Side-chain swaps in a nanobody against an actinomycete metallopeptidase family protein

The target, a metallopeptidase family protein from Actinomycetes or possibly one domain of it: MAGPRLRRGDEFTHIVGATLDYLKAQWPDELATVRIEVHSMPHVGIATTSLPRWTIFRDRRAIWLYRVPIERLSRLHRNDAWHRRVLIESFVFSAVAELLGTDPWQLAPERFHPH

The starting nanobody: QVQLVESGGGLVQAGGSLRLSCAASGNIANIDSMGWYRQTPGSQRELVATIEAVNGRLAGNTNYVDSVKGRFTISGDNAKNTVYLQMSSLKPEDTAVYYCNLALKPPNSNVLIAYWGQGTQVTVSS

Residues are numbered sequentially along each chain, with no antibody numbering scheme. Nothing here has been made or tested, so every structure and binding outcome is a prediction.

The site spans a target strand running from R35 to H39, a helical face bearing T13, V16, G17, L20 and D21, and a patch around H43, R60 and W64. The nanobody's CDR3 loop lies along the strand, with L112 making backbone hydrogen bonds to target I36 and V38, and A114 to V38. Nanobody N110, V111 and I113 meet the helix, while framework residues Y37, Q39, R45 and W116 cover the patch. Each variant is built on the running best and compared with it.

The first variant is L112→H, and predicted binding is improved. Leucine rests on target E37, whereas histidine lies against both R35 and E37 and keeps the backbone bonds. A flat ring may suit the long stems of these charged side chains. Although nanobody Y37 loses its hydrogen bond to target R60, this becomes the running best.

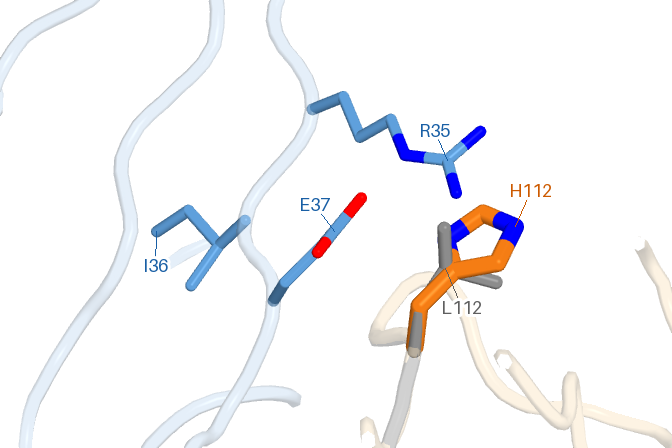
L112→H beside target R35, I36 and E37, with the old side chain gray, the new one orange and target residues blue. These views use one predicted model apiece and draw its polar contacts as dashes; the text follows the consensus of the predictions, so the two can differ.

With S109→G, predicted binding is reduced. Neither residue touches the target consistently, so contacts offer no explanation. Glycine may make CDR3 more flexible and costlier to hold in place. S109 stays.

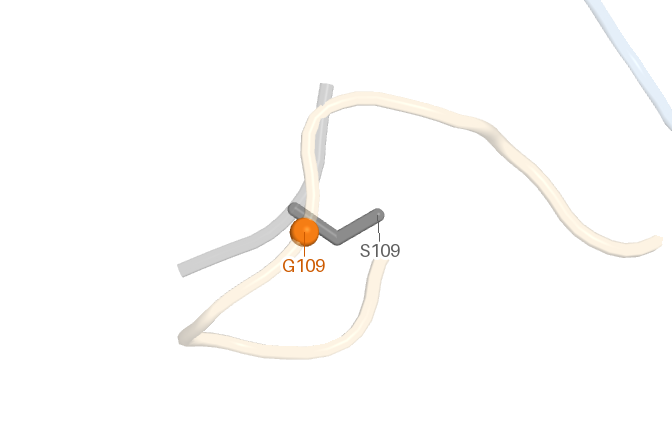
S109→G, with no target residue near enough to draw.

H112→N scores below the running best. Asparagine keeps the backbone bonds and the contact with target E37 but no longer lies against R35, which also loses its salt bridge to nanobody D32. Nanobody V111 gains a contact with target G17, yet the smaller side chain appears to cover the strand less well. Histidine is retained.

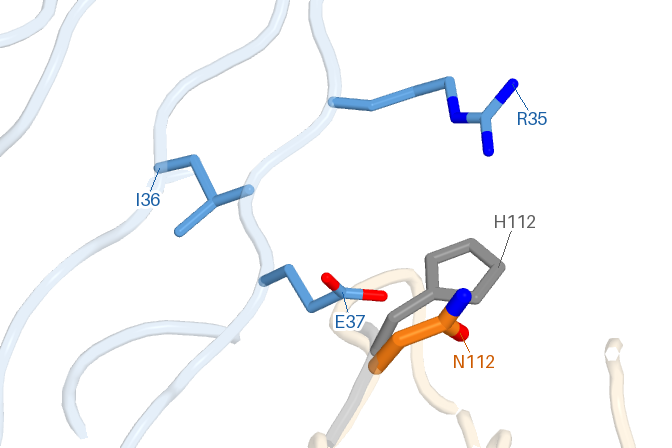
H112→N with target R35, I36 and E37.

Next comes A103→L, which improves predicted binding. Alanine only grazes target R35, while leucine is long enough to settle against E37. It probably shelters the carbon stem of the glutamate, which nanobody H112 also touches. The running best now carries L103 and H112.

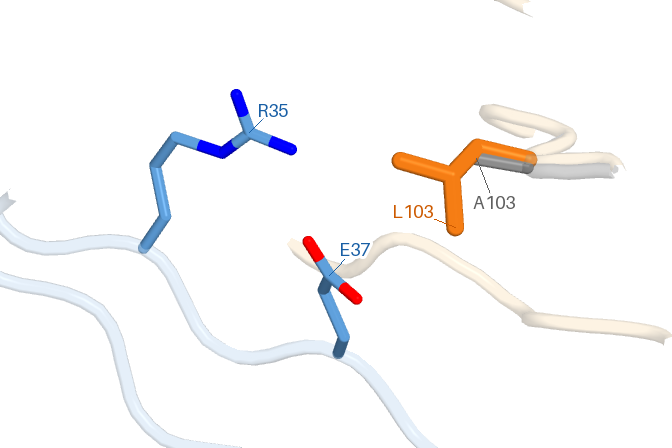
A103→L with target R35 and E37.

N108→S leaves predicted binding essentially unchanged. In this design neither side chain has a lasting contact with the target, so exchanging these small polar residues seems to matter little. N108 is kept.

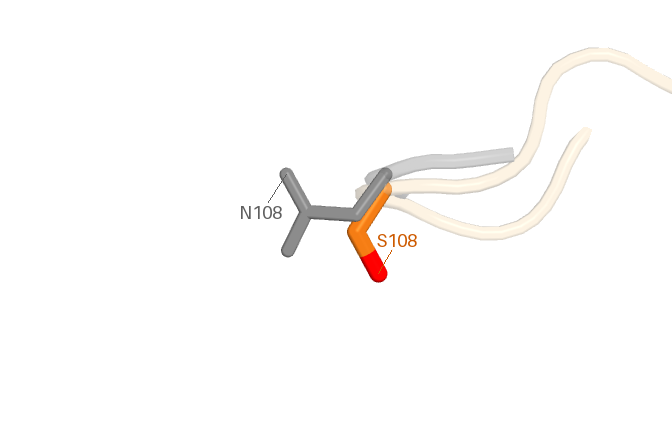
N108→S, with no target residue within drawing range.

The pair I113→P and A114→K scores far below the running best. Before the swaps, I113 rests on target T13, and A114 bonds to the backbone of V38 and touches H39. Afterward, no reliable binding arrangement emerges. Proline could distort the paired strand, or lysine could crowd a spot suited to alanine, but the two cannot be separated. Both are dropped.

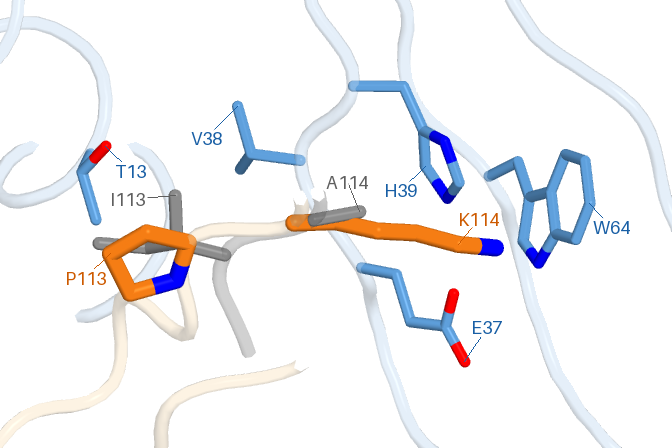
I113→P and A114→K laid onto the earlier design's pose, near target T13, E37, V38, H39 and W64.

When V111→L is combined with I113→D, predicted binding is greatly reduced. The original residues both sit on target T13, with valine also reaching V16, and the variant cannot be placed with confidence. A charge in this largely nonpolar contact is a plausible cause, though leucine's different shape may contribute. Neither swap is kept.

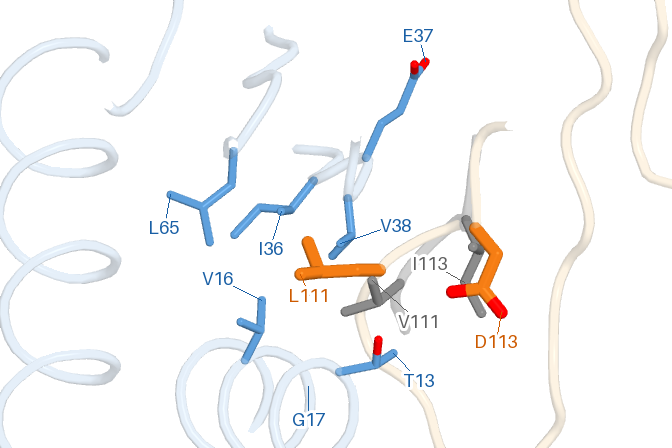
V111→L and I113→D laid onto the earlier design's pose, with target residues including T13, V16, G17 and I36.

V111→Y together with H112→K reduces predicted binding. Tyrosine still touches target T13 but trades V16 for G17 and I36. Lysine preserves the backbone bonds yet loses the contact with target E37, and forms no salt bridge despite its opposite charge. Either change could be responsible, and the running best stands.

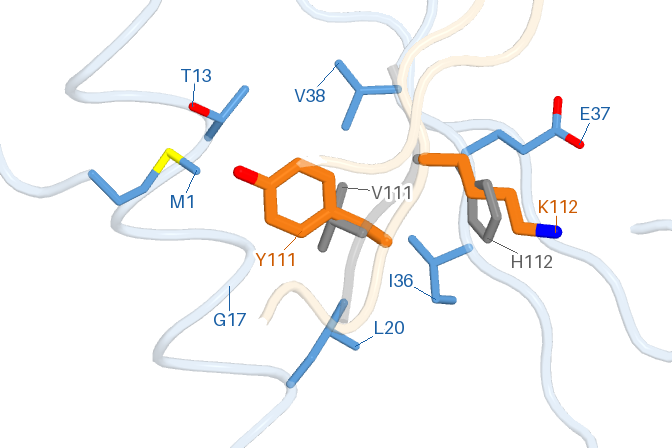
V111→Y and H112→K with target residues including T13, G17, I36 and E37.

Combining N108→S and S109→G gives a variant that scores below the running best. Neither position holds a steady target contact before or after, although nanobody V111 picks up target G17. Given the two single swaps, glycine is the likelier cause. The pair is set aside.

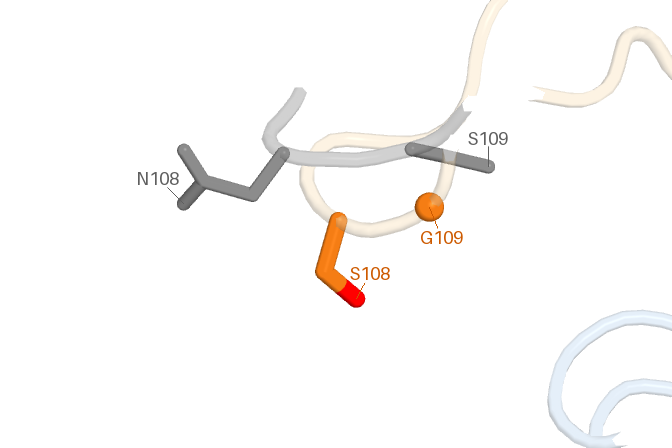
N108→S and S109→G, with no target residue close enough to show.

For H112→D with A114→H, predicted binding is sharply reduced. Aspartate forms a salt bridge with target R35, but sits near the like charge of E37 and lacks the backbone bond to I36. The new histidine hydrogen-bonds to target E37 and adds a backbone bond to S40. Meanwhile the nanobody shifts, losing the contacts of its L103 with target E37 and its Y37 with W64, and the hydrogen bond from its R45 to H43. The new bonds apparently cannot make up for this disturbance, and both swaps are discarded.

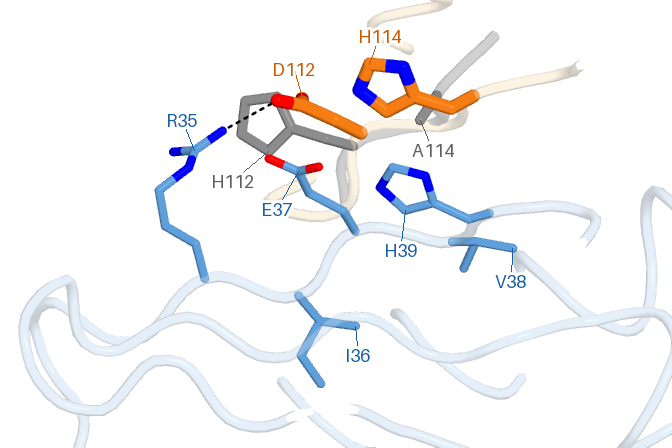
H112→D and A114→H along target R35, I36, E37, V38 and H39.

The variant with P106→A and H112→F scores above the running best. Proline has no steady target contact, and alanine just brushes target T13. Histidine in this background rests only on target E37, while phenylalanine spans R35 and E37 with the backbone bonds intact. Nanobody N110 exchanges its hydrogen bond to target D21 for backbone pairing with I36. Better coverage by the ring and a reshaped loop could both help, so neither swap can claim the gain alone. The running best now carries L103, A106 and F112.

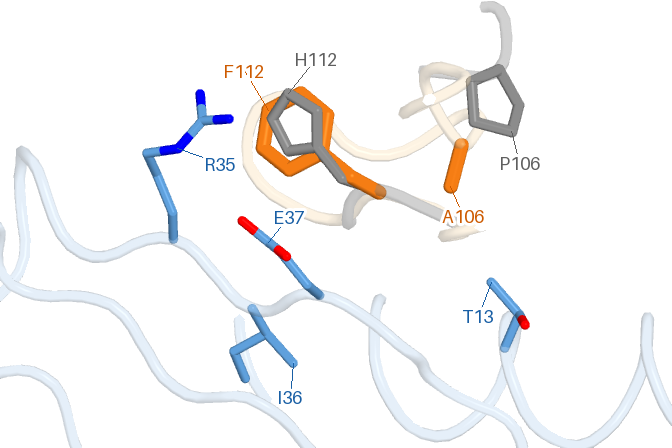
P106→A and H112→F with target T13, R35, I36 and E37.

F112→P greatly reduces predicted binding. Phenylalanine covers target R35 and E37 while its backbone pairs with I36 and V38, but with proline no dependable pose is found. Proline has no backbone NH to donate, so it probably breaks the strand pairing as well as removing the aromatic ring. F112 remains.

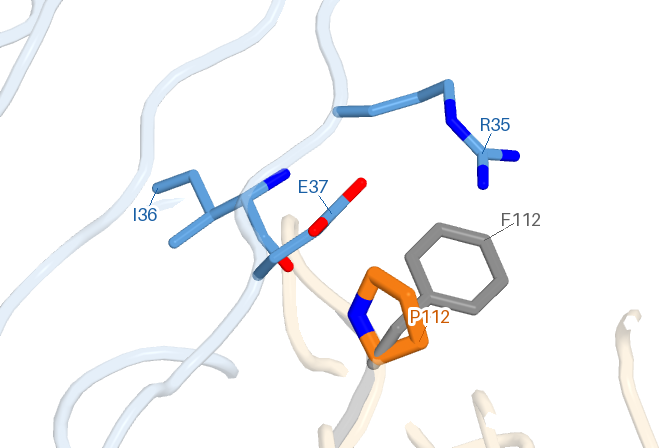
F112→P laid onto the earlier design's pose, beside target R35, I36 and E37.

Predicted binding is reduced with L103→Q and F112→Y. Glutamine keeps leucine's contact with target E37 and adds hydrogen bonds to R35 and E37. Tyrosine repeats phenylalanine's contacts, while nanobody N110 loses its backbone pairing with target I36. Polar groups must shed water to enter an interface, and the added bonds may not repay that cost. The pair is not adopted.

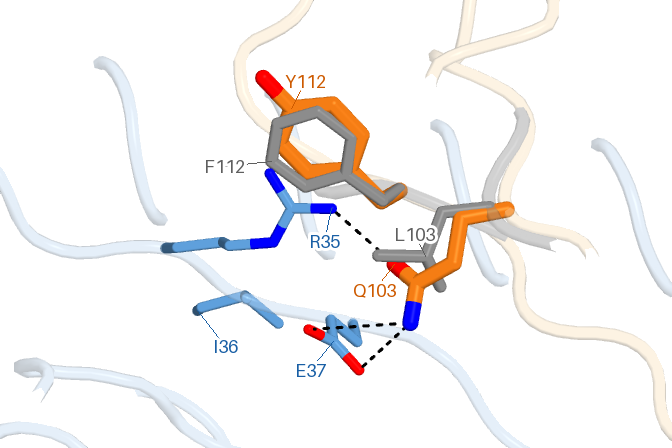
L103→Q and F112→Y with target R35, I36 and E37.

L103→H paired with F112→L scores below the running best. Histidine adds a hydrogen bond to target E37, and leucine touches the same residues as phenylalanine. Elsewhere, nanobody D32 loses its salt bridge to target R35, Y37 comes off W64, and V111 comes off V16. These scattered losses suggest a looser fit, though they cannot be assigned to one swap. L103 and F112 stay.

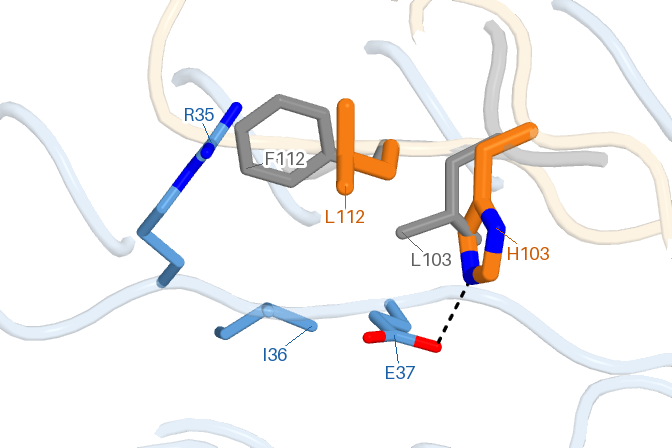
L103→H and F112→L with target R35, I36 and E37.

In CDR1, D32→F leaves predicted binding much reduced. Aspartate forms a salt bridge with target R35, and with phenylalanine the complex has no trustworthy pose. Losing the charge partner, adding bulk, or both could account for this. D32 is retained.

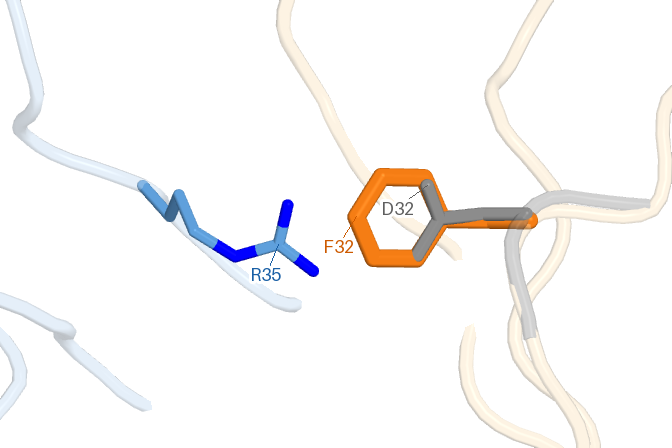
D32→F laid onto the earlier design's pose, next to target R35.

Exchanging two side chains through L103→F and F112→L scores far below the running best. The original pair shares target E37, with F112 also covering R35, but the reversed pair yields no convincing complex. The composition is identical, which suggests that the placement of the ring matters. The exchange is dropped.

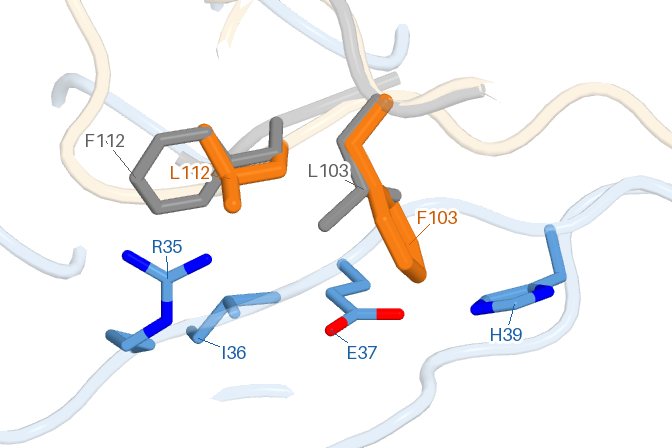
L103→F and F112→L laid onto the earlier design's pose, with target R35, I36, E37 and H39.

L103→F on its own also greatly reduces predicted binding. The ring keeps leucine's contact with target E37 and reaches H39, but nanobody Y37 and W116 both lose target W64. The extra bulk seems to pry the framework from its patch, and this swap could account for much of the preceding result. Leucine stays.

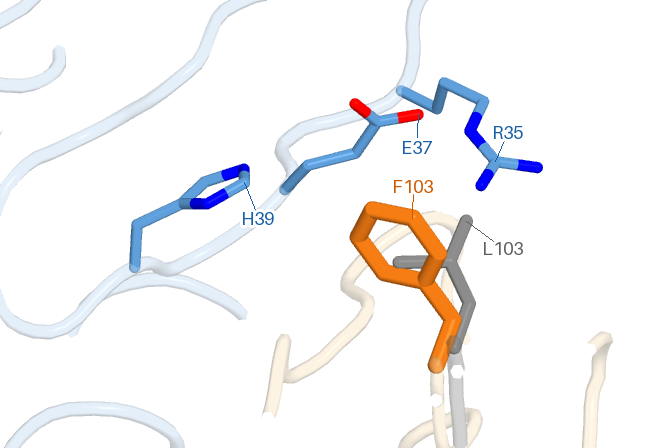
L103→F with target R35, E37 and H39.

With N110→W, predicted binding is about the same. Both residues touch target K24 and pair with the backbone of I36. Tryptophan gives up asparagine's hydrogen bond to the backbone of target V34 and gains contact with T33 and R35, changes that may roughly cancel. N110 is kept.

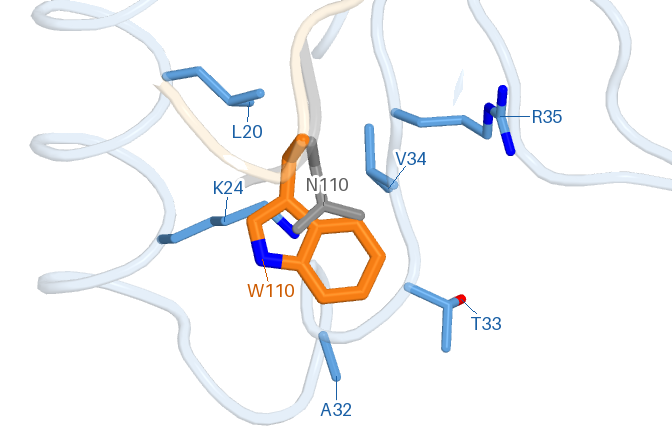
N110→W with target L20, K24, A32, T33, V34 and R35.

The best design overall carries A103→L, P106→A and L112→F. Its predicted binding is greatly improved over the start, and its interface is modelled with confidence.

Its sequence is: QVQLVESGGGLVQAGGSLRLSCAASGNIANIDSMGWYRQTPGSQRELVATIEAVNGRLAGNTNYVDSVKGRFTISGDNAKNTVYLQMSSLKPEDTAVYYCNLLLKAPNSNVFIAYWGQGTQVTVSS

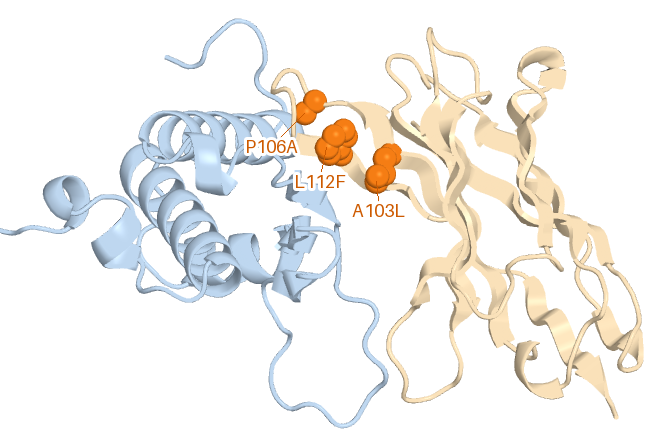
The final complex, with the target pale blue, the nanobody pale orange and the side chains that differ from the start as orange spheres.

Against this target, the predictions favor a CDR3 that pairs with the strand at I36 and V38 through the backbones of nanobody residues 110, 112 and 114. They favor a flat ring at 112 over target R35 and E37, a medium-sized nonpolar side chain such as leucine at 103, and aspartate at 32 as a partner for R35. Nanobody V111 and I113 supply nonpolar contact with the helix and A114 fits beside target H39, although these three were only changed in paired swaps. Position 110 tolerates either asparagine or tryptophan. Nanobody N108 hydrogen-bonds to target D21 in the final design, so its earlier tolerance of serine may no longer hold.

The predictions also favor keeping framework Y37, Q39, R45 and W116 seated around target H43 and W64. They argue against proline or asparagine at 112, glycine at 109, and phenylalanine at 32 or 103. Every variant that adds side-chain bonds to target R35 or E37 from positions 103, 112 or 114 scores lower, always as part of a pair, so close packing that preserves the rest of the interface looks more promising than extra polar bonds.